# Side-chain changes in a minibinder against a Thalassospira GAF domain-containing protein

The target was a GAF domain-containing protein from Thalassospira.

Target sequence: MRATAKGMDTMLGQMRDVTDIIAATALRYYPDGGERIYSTHPDRFPDAGFKRFEDAPTMARVRDAKAPVLTNGLEALQAGFPDWQRIVDGGCDAIVNIPVRAPSGEVLGQLNLMARAGRFSTETLARLQTIADQNASCFLDQTSREIL

Starting minibinder sequence: SKKRRKSFIKAMIDFIPAQASQVTGLPVEEVQKVMKEGKSPEEMYEVLKKKGKLSKEAEKELKELLKDLKKLE

Predicted starting complex, target first:
Amino acid sequence: MRATAKGMDTMLGQMRDVTDIIAATALRYYPDGGERIYSTHPDRFPDAGFKRFEDAPTMARVRDAKAPVLTNGLEALQAGFPDWQRIVDGGCDAIVNIPVRAPSGEVLGQLNLMARAGRFSTETLARLQTIADQNASCFLDQTSREIL
Amino acid sequence: SKKRRKSFIKAMIDFIPAQASQVTGLPVEEVQKVMKEGKSPEEMYEVLKKKGKLSKEAEKELKELLKDLKKLE
Repeated sequence: MRATAKGMDTMLGQMRDVTDIIAATALRYYPDGGERIYSTHPDRFPDAGFKRFEDAPTMARVRDAKAPVLTNGLEALQAGFPDWQRIVDGGCDAIVNIPVRAPSGEVLGQLNLMARAGRFSTETLARLQTIADQNASCFLDQTSREIL
Repeated sequence: SKKRRKSFIKAMIDFIPAQASQVTGLPVEEVQKVMKEGKSPEEMYEVLKKKGKLSKEAEKELKELLKDLKKLE
């Protein structure tokens, strides 16, 4: 089940008050990977499909570190991101992968925010993480929301 | 606010091991252990360099991350 697009749009709006974000995607985590559940630009950045953690080292790193992973600038993107061209074609040369954390500390999923390089200072990342934490319910499955 | 500043420092402390894991290719838990046990940025760097696979760019980035970590402590 996908999180509601309305909840994702609201959270992204809050994040856009902090910094200039061009595109965003989200994945909901399962034990073996992440399901794509949201994209601002689905024609370029899919909003469906599944990525296994064993095939996605950066996604596994976000889960394990419970902290953002930043790829900032064209050189970093080209050096460390296999699909860097797709991001550049979208007008971006930076991406940050931000864990969405439940109050328990469990990482429920992640946001991928794409922008021009320099938009993600460490102070900015701390503010974005706070917003993600405050909106973690967007990543709960349908059953968990209905029980509440 | 003072609460926002504490949250910022916490986020920085969490961010640095995640970023170091990315540039070294090492599992996050392994990087966190080295950083917890290390006495200096130079010691941490040498341990991580021997365990990981670093490009020239990654070496520079790792050194900066470890300097930043020690500034926060």

All structures, and every gain, loss or lack of change in binding, were computed rather than measured.

## Helix 1 and the interface periphery

Engineered into the starting design, the first candidate's mutation, K to L at position 39, was predicted to preserve binding. Neither lysine nor leucine at this loop position kept in contact with the target. Binder E29 came near the like-charged target D64, at no evident cost. The starting sequence remained the working design.

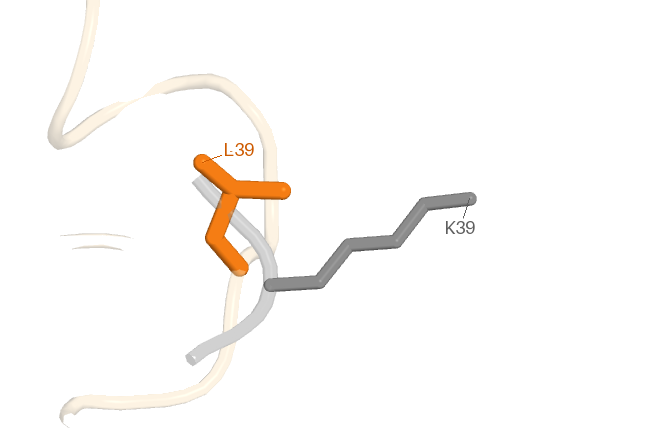
K to L at position 39, with the old side chain gray and the new one orange; target residues, blue in close-ups, are too distant to appear here. Here and below, any dashes link polar atoms that lie close in one sampled model; the discussion ignores those that don't recur across predictions.

The second candidate, combining R to D at position 4, F to L at 8, Q to N at 22 and G to Q at 25, was likely an improvement. In helix 1, binder Q22 had rested against target R61 and V69 and hydrogen-bonded to the backbone of target L70. The shorter N22 kept these contacts and added hydrogen bonds to target R61 and T71. Binder L8 retained target E123 but lost A126, while position 4 stayed out of contact and loop position 25 still only grazed target R61. The new hydrogen bonds were a plausible source of the gain, although no mutation was isolated. All four entered the working design.

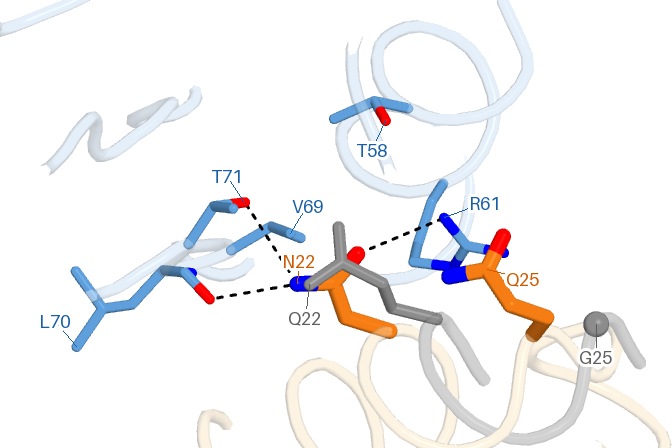
Q to N at position 22 and G to Q at 25, with target T58, R61, V69, L70 and T71.

Owing to D to P at position 14, F to Y at 15, Q to L at 19 and E to R at 57, the modelled complex weakened greatly. This candidate could not be placed reliably, so only the former contacts offered clues. Binder F15 had lain against target P68, L70 and L125, a nonpolar patch that may not suit a hydroxyl. Binder Q19 had made a hydrogen bond to the target L70 backbone that a leucine side chain cannot form, and proline may have distorted helix 1. None of these mutations was kept.

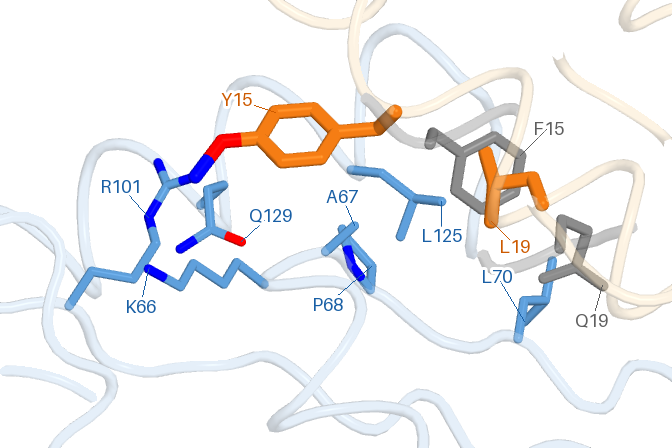
F to Y at position 15 and Q to L at 19, with target residues including P68, L70 and L125.

E to L at position 57 left predicted binding essentially unchanged. In helix 4, binder E57 had sat near target E75, and leucine replaced this meeting of negative charges with packing on the same residue. Binder N22, however, lost its hydrogen bond to target R61, which may have offset any benefit. The working design retained E57.

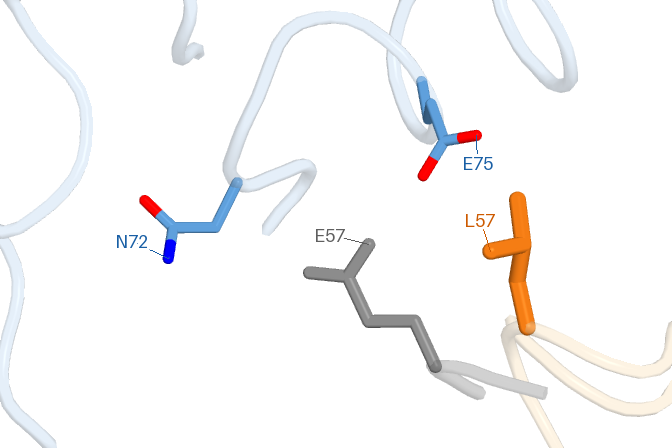
E to L at position 57, with target N72 and E75.

## The surface around target R61 and L70

Introduced into the working design, S to D at position 21 loosened predicted binding sharply. Binder S21, in helix 1, had both hydrogen-bonded to and packed against target R61. Aspartate might seem a natural partner for arginine, yet no dependable binding arrangement emerged. The size and geometry of serine may have mattered more than complementary charge, and S21 was retained.

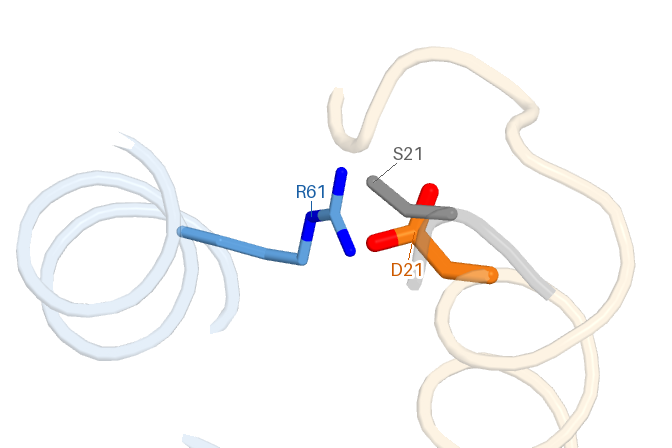
S to D at position 21, with target R61.

The combination of L to H at position 8, A to E at 11, N to S at 22 and Q to R at 25 was likely a major setback. The binder adopted a different pose, giving up the packing of its L8 on target E123 and its A11 on target A126. Binder S22 now hydrogen-bonded to target E35 and the G49 backbone, while binder R25 bonded to target Y30 and lay against Y30 and F50. These contacts apparently did not make up for the original ones, and the candidate was set aside.

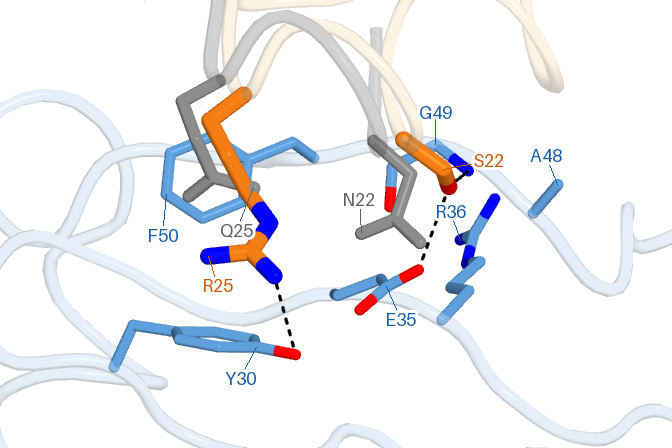
N to S at position 22 and Q to R at 25, with the old binder laid onto the new pose near target Y30, E35, G49 and F50.

With M to L at position 12, Q to R at 19, N to K at 22 and Q to L at 25, the computed complex became much weaker. Its geometry was uncertain. Previously, binder M12 had contacted target T122, and the amides at binder positions 19 and 22 had bonded to the target L70 backbone. Long, positive side chains may have disrupted those bonds, with the new lysine also facing repulsion from target R61. The working design did not change.

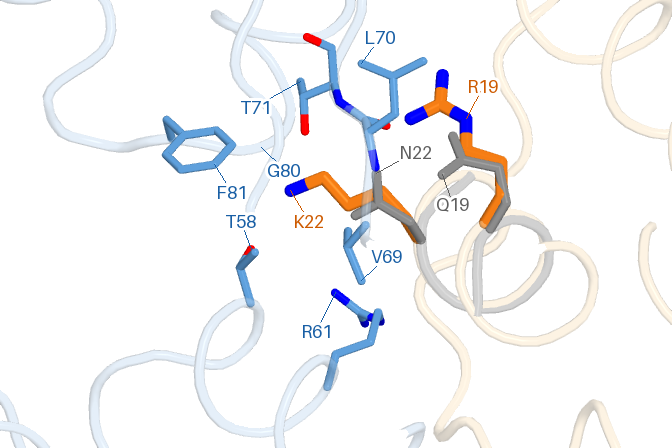
N to K at position 22 and Q to R at 19, laid onto the earlier pose near target R61, V69, L70 and T71.

Together, F to K at position 15, N to D at 22, V to S at 28 and E to Y at 57 greatly weakened predicted binding. No trustworthy pose was obtained. The candidate put a charge where binder F15 had covered a nonpolar patch and removed the hydrogen-bond donor from the N22 side chain. It also replaced binder V28 in helix 2, which had leaned on target R61, D64 and A65. Any of these could have contributed, and the whole set was dropped.

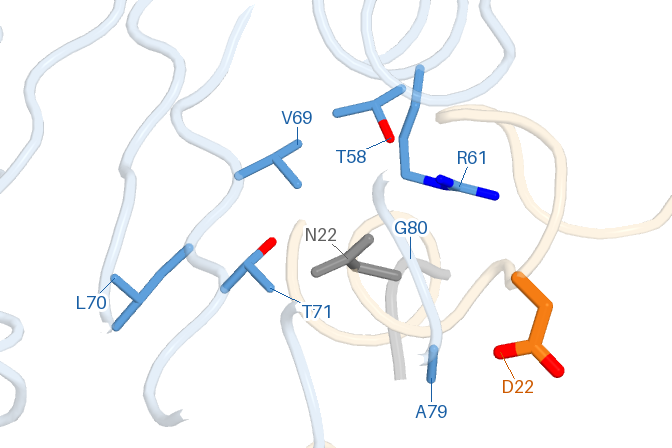
N to D at position 22, laid onto the earlier pose near target R61, V69, L70 and T71.

Built into the working design, S to F at position 21 was predicted to loosen binding severely. Phenylalanine lacks the hydroxyl with which serine could bond to target R61, and its ring may have crowded that arginine. The binder's placement was too uncertain to confirm this. Serine stayed.

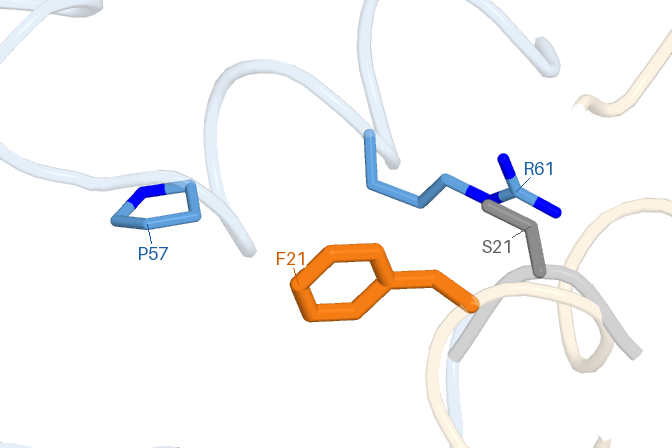
S to F at position 21, with target P57 and R61.

## The central turns of helix 1

The candidate bearing L to D at position 8, F to P at 15, A to L at 18 and S to A at 21 was likely a large step backward. It had no well-defined pose. Binder A18 had sat in light contact with target R61, A65, A67, P68 and V69, suggesting little room for leucine. Proline also removed the ring at binder position 15 and risked bending the helix, while alanine removed the hydroxyl at 21. These mutations were discarded.

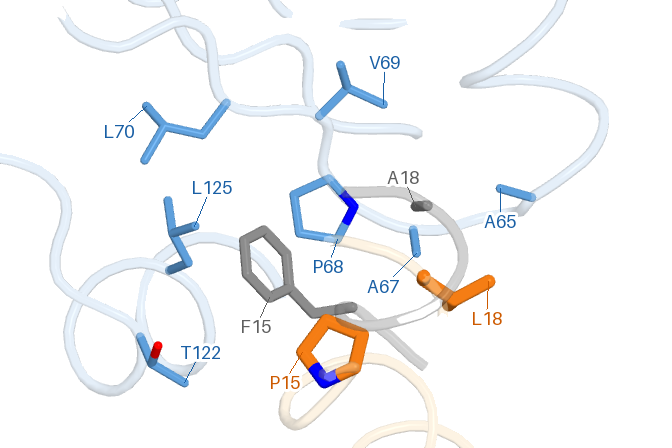
F to P at position 15 and A to L at 18, with target residues including A67, P68, V69 and L125.

As a result of F to M at position 15, A to M at 18, Q to F at 25 and L to N at 26, the modelled complex weakened markedly. It could not be positioned with confidence. Binder loop residues 25 and 26 had only brushed target R61, so the lost ring at 15 or the added bulk at 18 seemed likelier causes. The working design stood.

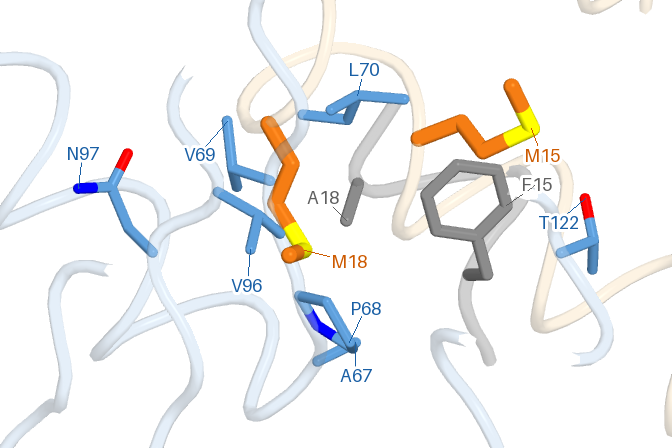
A to M at position 18 and F to M at 15, laid onto the earlier pose near target A67, P68, V69 and T122.

S to H at position 21 weakened predicted binding substantially. Unlike serine, histidine held no lasting contact with the target, and binder V28 came away from target R61, D64 and A65. New contacts from binder I16 and D68 to target T122 did not compensate. As with aspartate and phenylalanine, a side chain larger than serine appeared to fit poorly beside target R61, and it was not adopted.

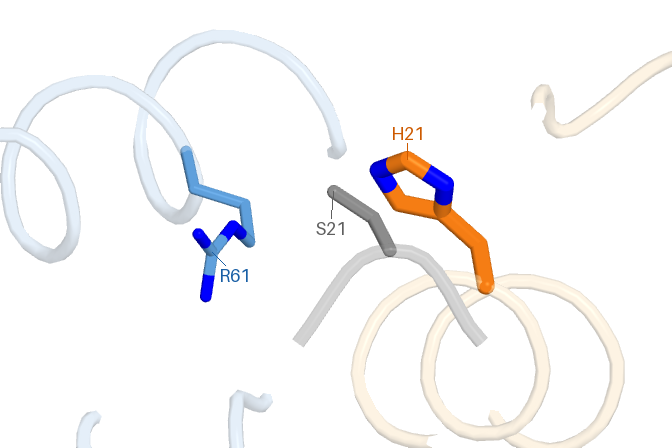
S to H at position 21, with target R61.

Placed in the working design, A to P at position 11, M to Q at 12, A to I at 18 and L to D at 26 loosened computed binding greatly. No reliable arrangement was found. Binder A11 and M12 had rested on target A126 and T122, respectively, and proline and a polar amide may have disturbed that helix-to-helix packing. Branched isoleucine may also have overfilled the space at binder position 18. The candidate was not retained.

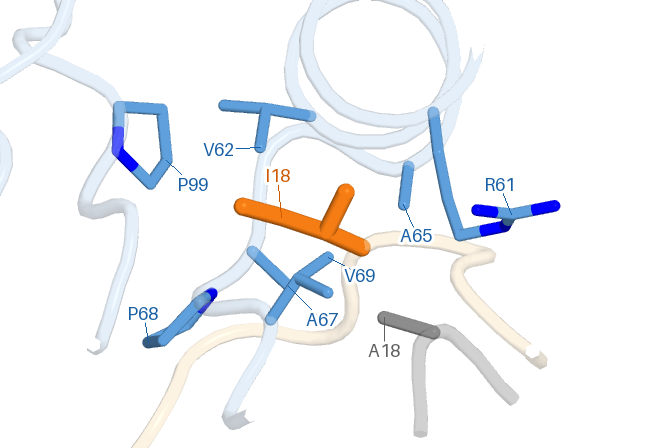
A to I at position 18, laid onto the earlier pose near target R61, A65, A67, P68 and V69.

D to S at position 14 was likely an improvement. Binder D14 had lightly touched target A67 and R101, whereas serine touched only A67. Nearby, target A126 exchanged its contact with binder A11 for one with binder F15. Helix 1 may have settled a little differently, but the contacts did not clearly explain the gain. S14 joined the working design.

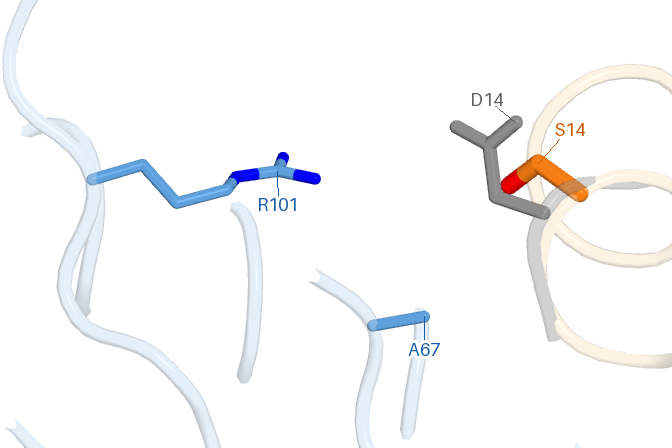
D to S at position 14, with target A67 and R101.

## The helix 1 face and its flanks

Owing to L to N at position 8, F to L at 15, A to S at 18 and E to D at 57, the predicted complex was far weaker. Binder N8 lost the packing on target E123. Binder L15 kept target P68 and L125 and gained T122, but no longer reached A126 or Q129. Binder S18 added a hydrogen bond to the target P68 backbone, while binder D57 remained near the like-charged target E75. Binder S21 and V28 also ceased to pack against target R61. The lost packing may have outweighed the new bond, and the set was rejected.

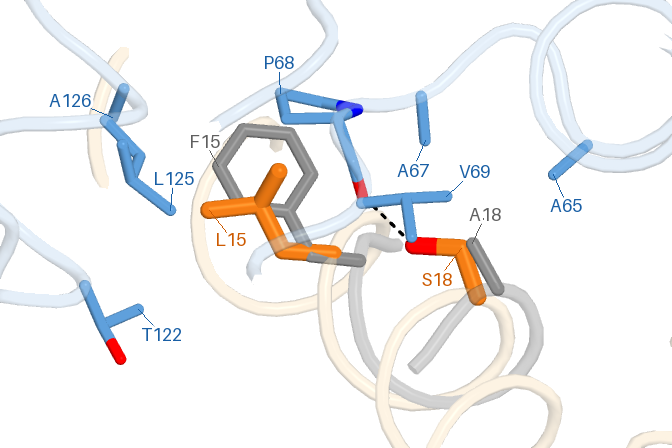
F to L at position 15 and A to S at 18, with target residues including P68, T122, L125 and A126.

Jointly, L to M at position 8, S to Q at 14, N to Q at 22 and L to I at 26 weakened modelled binding considerably. Binder M8 added contact with target A126, Q14 stayed peripheral, and I26 lost the light touch on target R61. Binder Q22 hydrogen-bonded to target T58 and R61 but gave up the L70 backbone. That loss may have mattered, although glutamine had made this bond in the starting design, so its length alone was no explanation. The working design was unaltered.

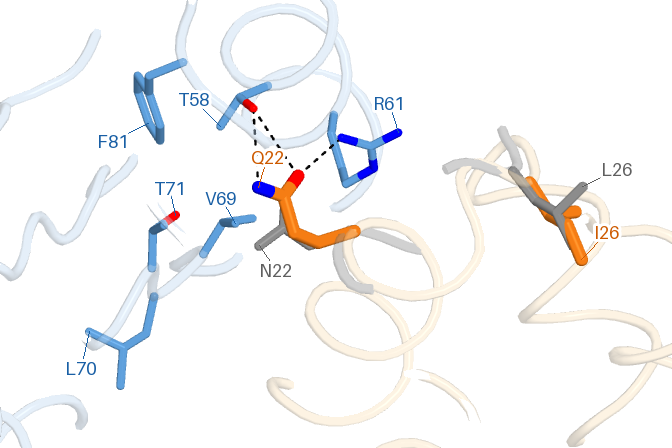
N to Q at position 22 and L to I at 26, with target residues including T58, R61, V69 and L70.

Engineered into the working design, L to F at position 8, S to D at 14, V to F at 28 and E to L at 57 tightened predicted binding. The restored binder F8 lay against target T122 as well as E123, and the restored D14 only skimmed target A67. Binder F28 contacted target D64 and A65 but not R61, while binder L57 traded a like-charge approach for packing on target E75 and A76. Binder A11, F15 and A18 gained packing on target A126, T122 and A67, respectively, although F15 left target A126 and binder N22 lost its hydrogen bond to target R61.

Broader packing was a plausible cause, but no single mutation could be credited: leucine at 57 had been neutral alone, and aspartate at 14 reversed an earlier gain. All four were carried forward.

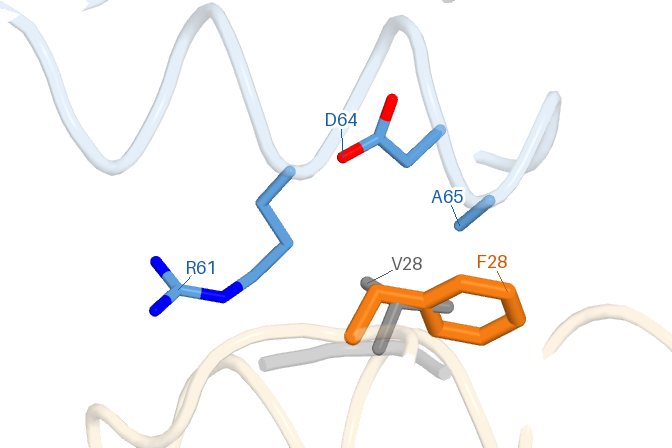
V to F at position 28, with target R61, D64 and A65.

## The complete interface

This last candidate was the best overall, with a confidently modelled interface and predicted binding far better than at the start. Its net mutations were R to D at position 4, Q to N at 22, G to Q at 25, V to F at 28 and E to L at 57.

Final sequence: SKKDRKSFIKAMIDFIPAQASNVTQLPFEEVQKVMKEGKSPEEMYEVLKKKGKLSKLAEKELKELLKDLKKLE

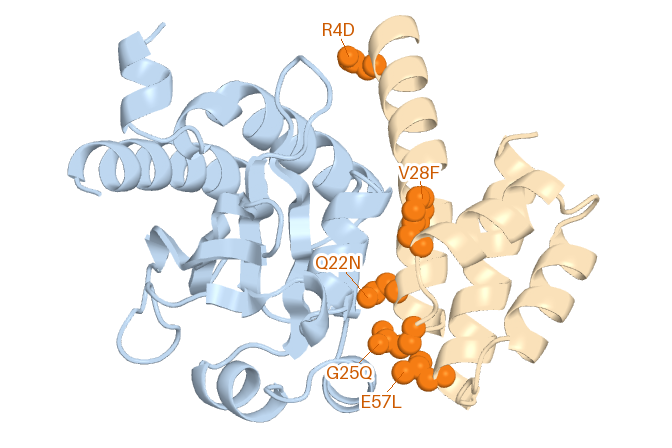
The whole final complex, with the target pale blue, the binder pale orange and side chains that differ from the start as orange spheres.

The predictions favored an interface carried by binder helix 1. Its nonpolar part set F8, A11 and M12 against target T122, E123 and A126, and the ring of F15 against target P68, T122 and L125. Its polar part offered amides at 19 and 22 to the target L70 backbone and a small hydroxyl at 21 to target R61, which also bonded to the backbone of binder L26. Between these parts, a small alanine at 18 sat against target A67. On the flanks, hydrophobic side chains at binder positions 28 and 57, facing target D64 and A65 and target E75 and A76, were favored in combination with other changes. Both serine and aspartate at binder position 14 appeared in improved designs.

The predictions most clearly disfavored larger residues at binder position 21, even an oppositely charged partner for target R61. With less certainty, because the mutations came in groups, they also disfavored proline in helix 1, bulk at 18, replacement of F15 and loss of the amides at 19 and 22.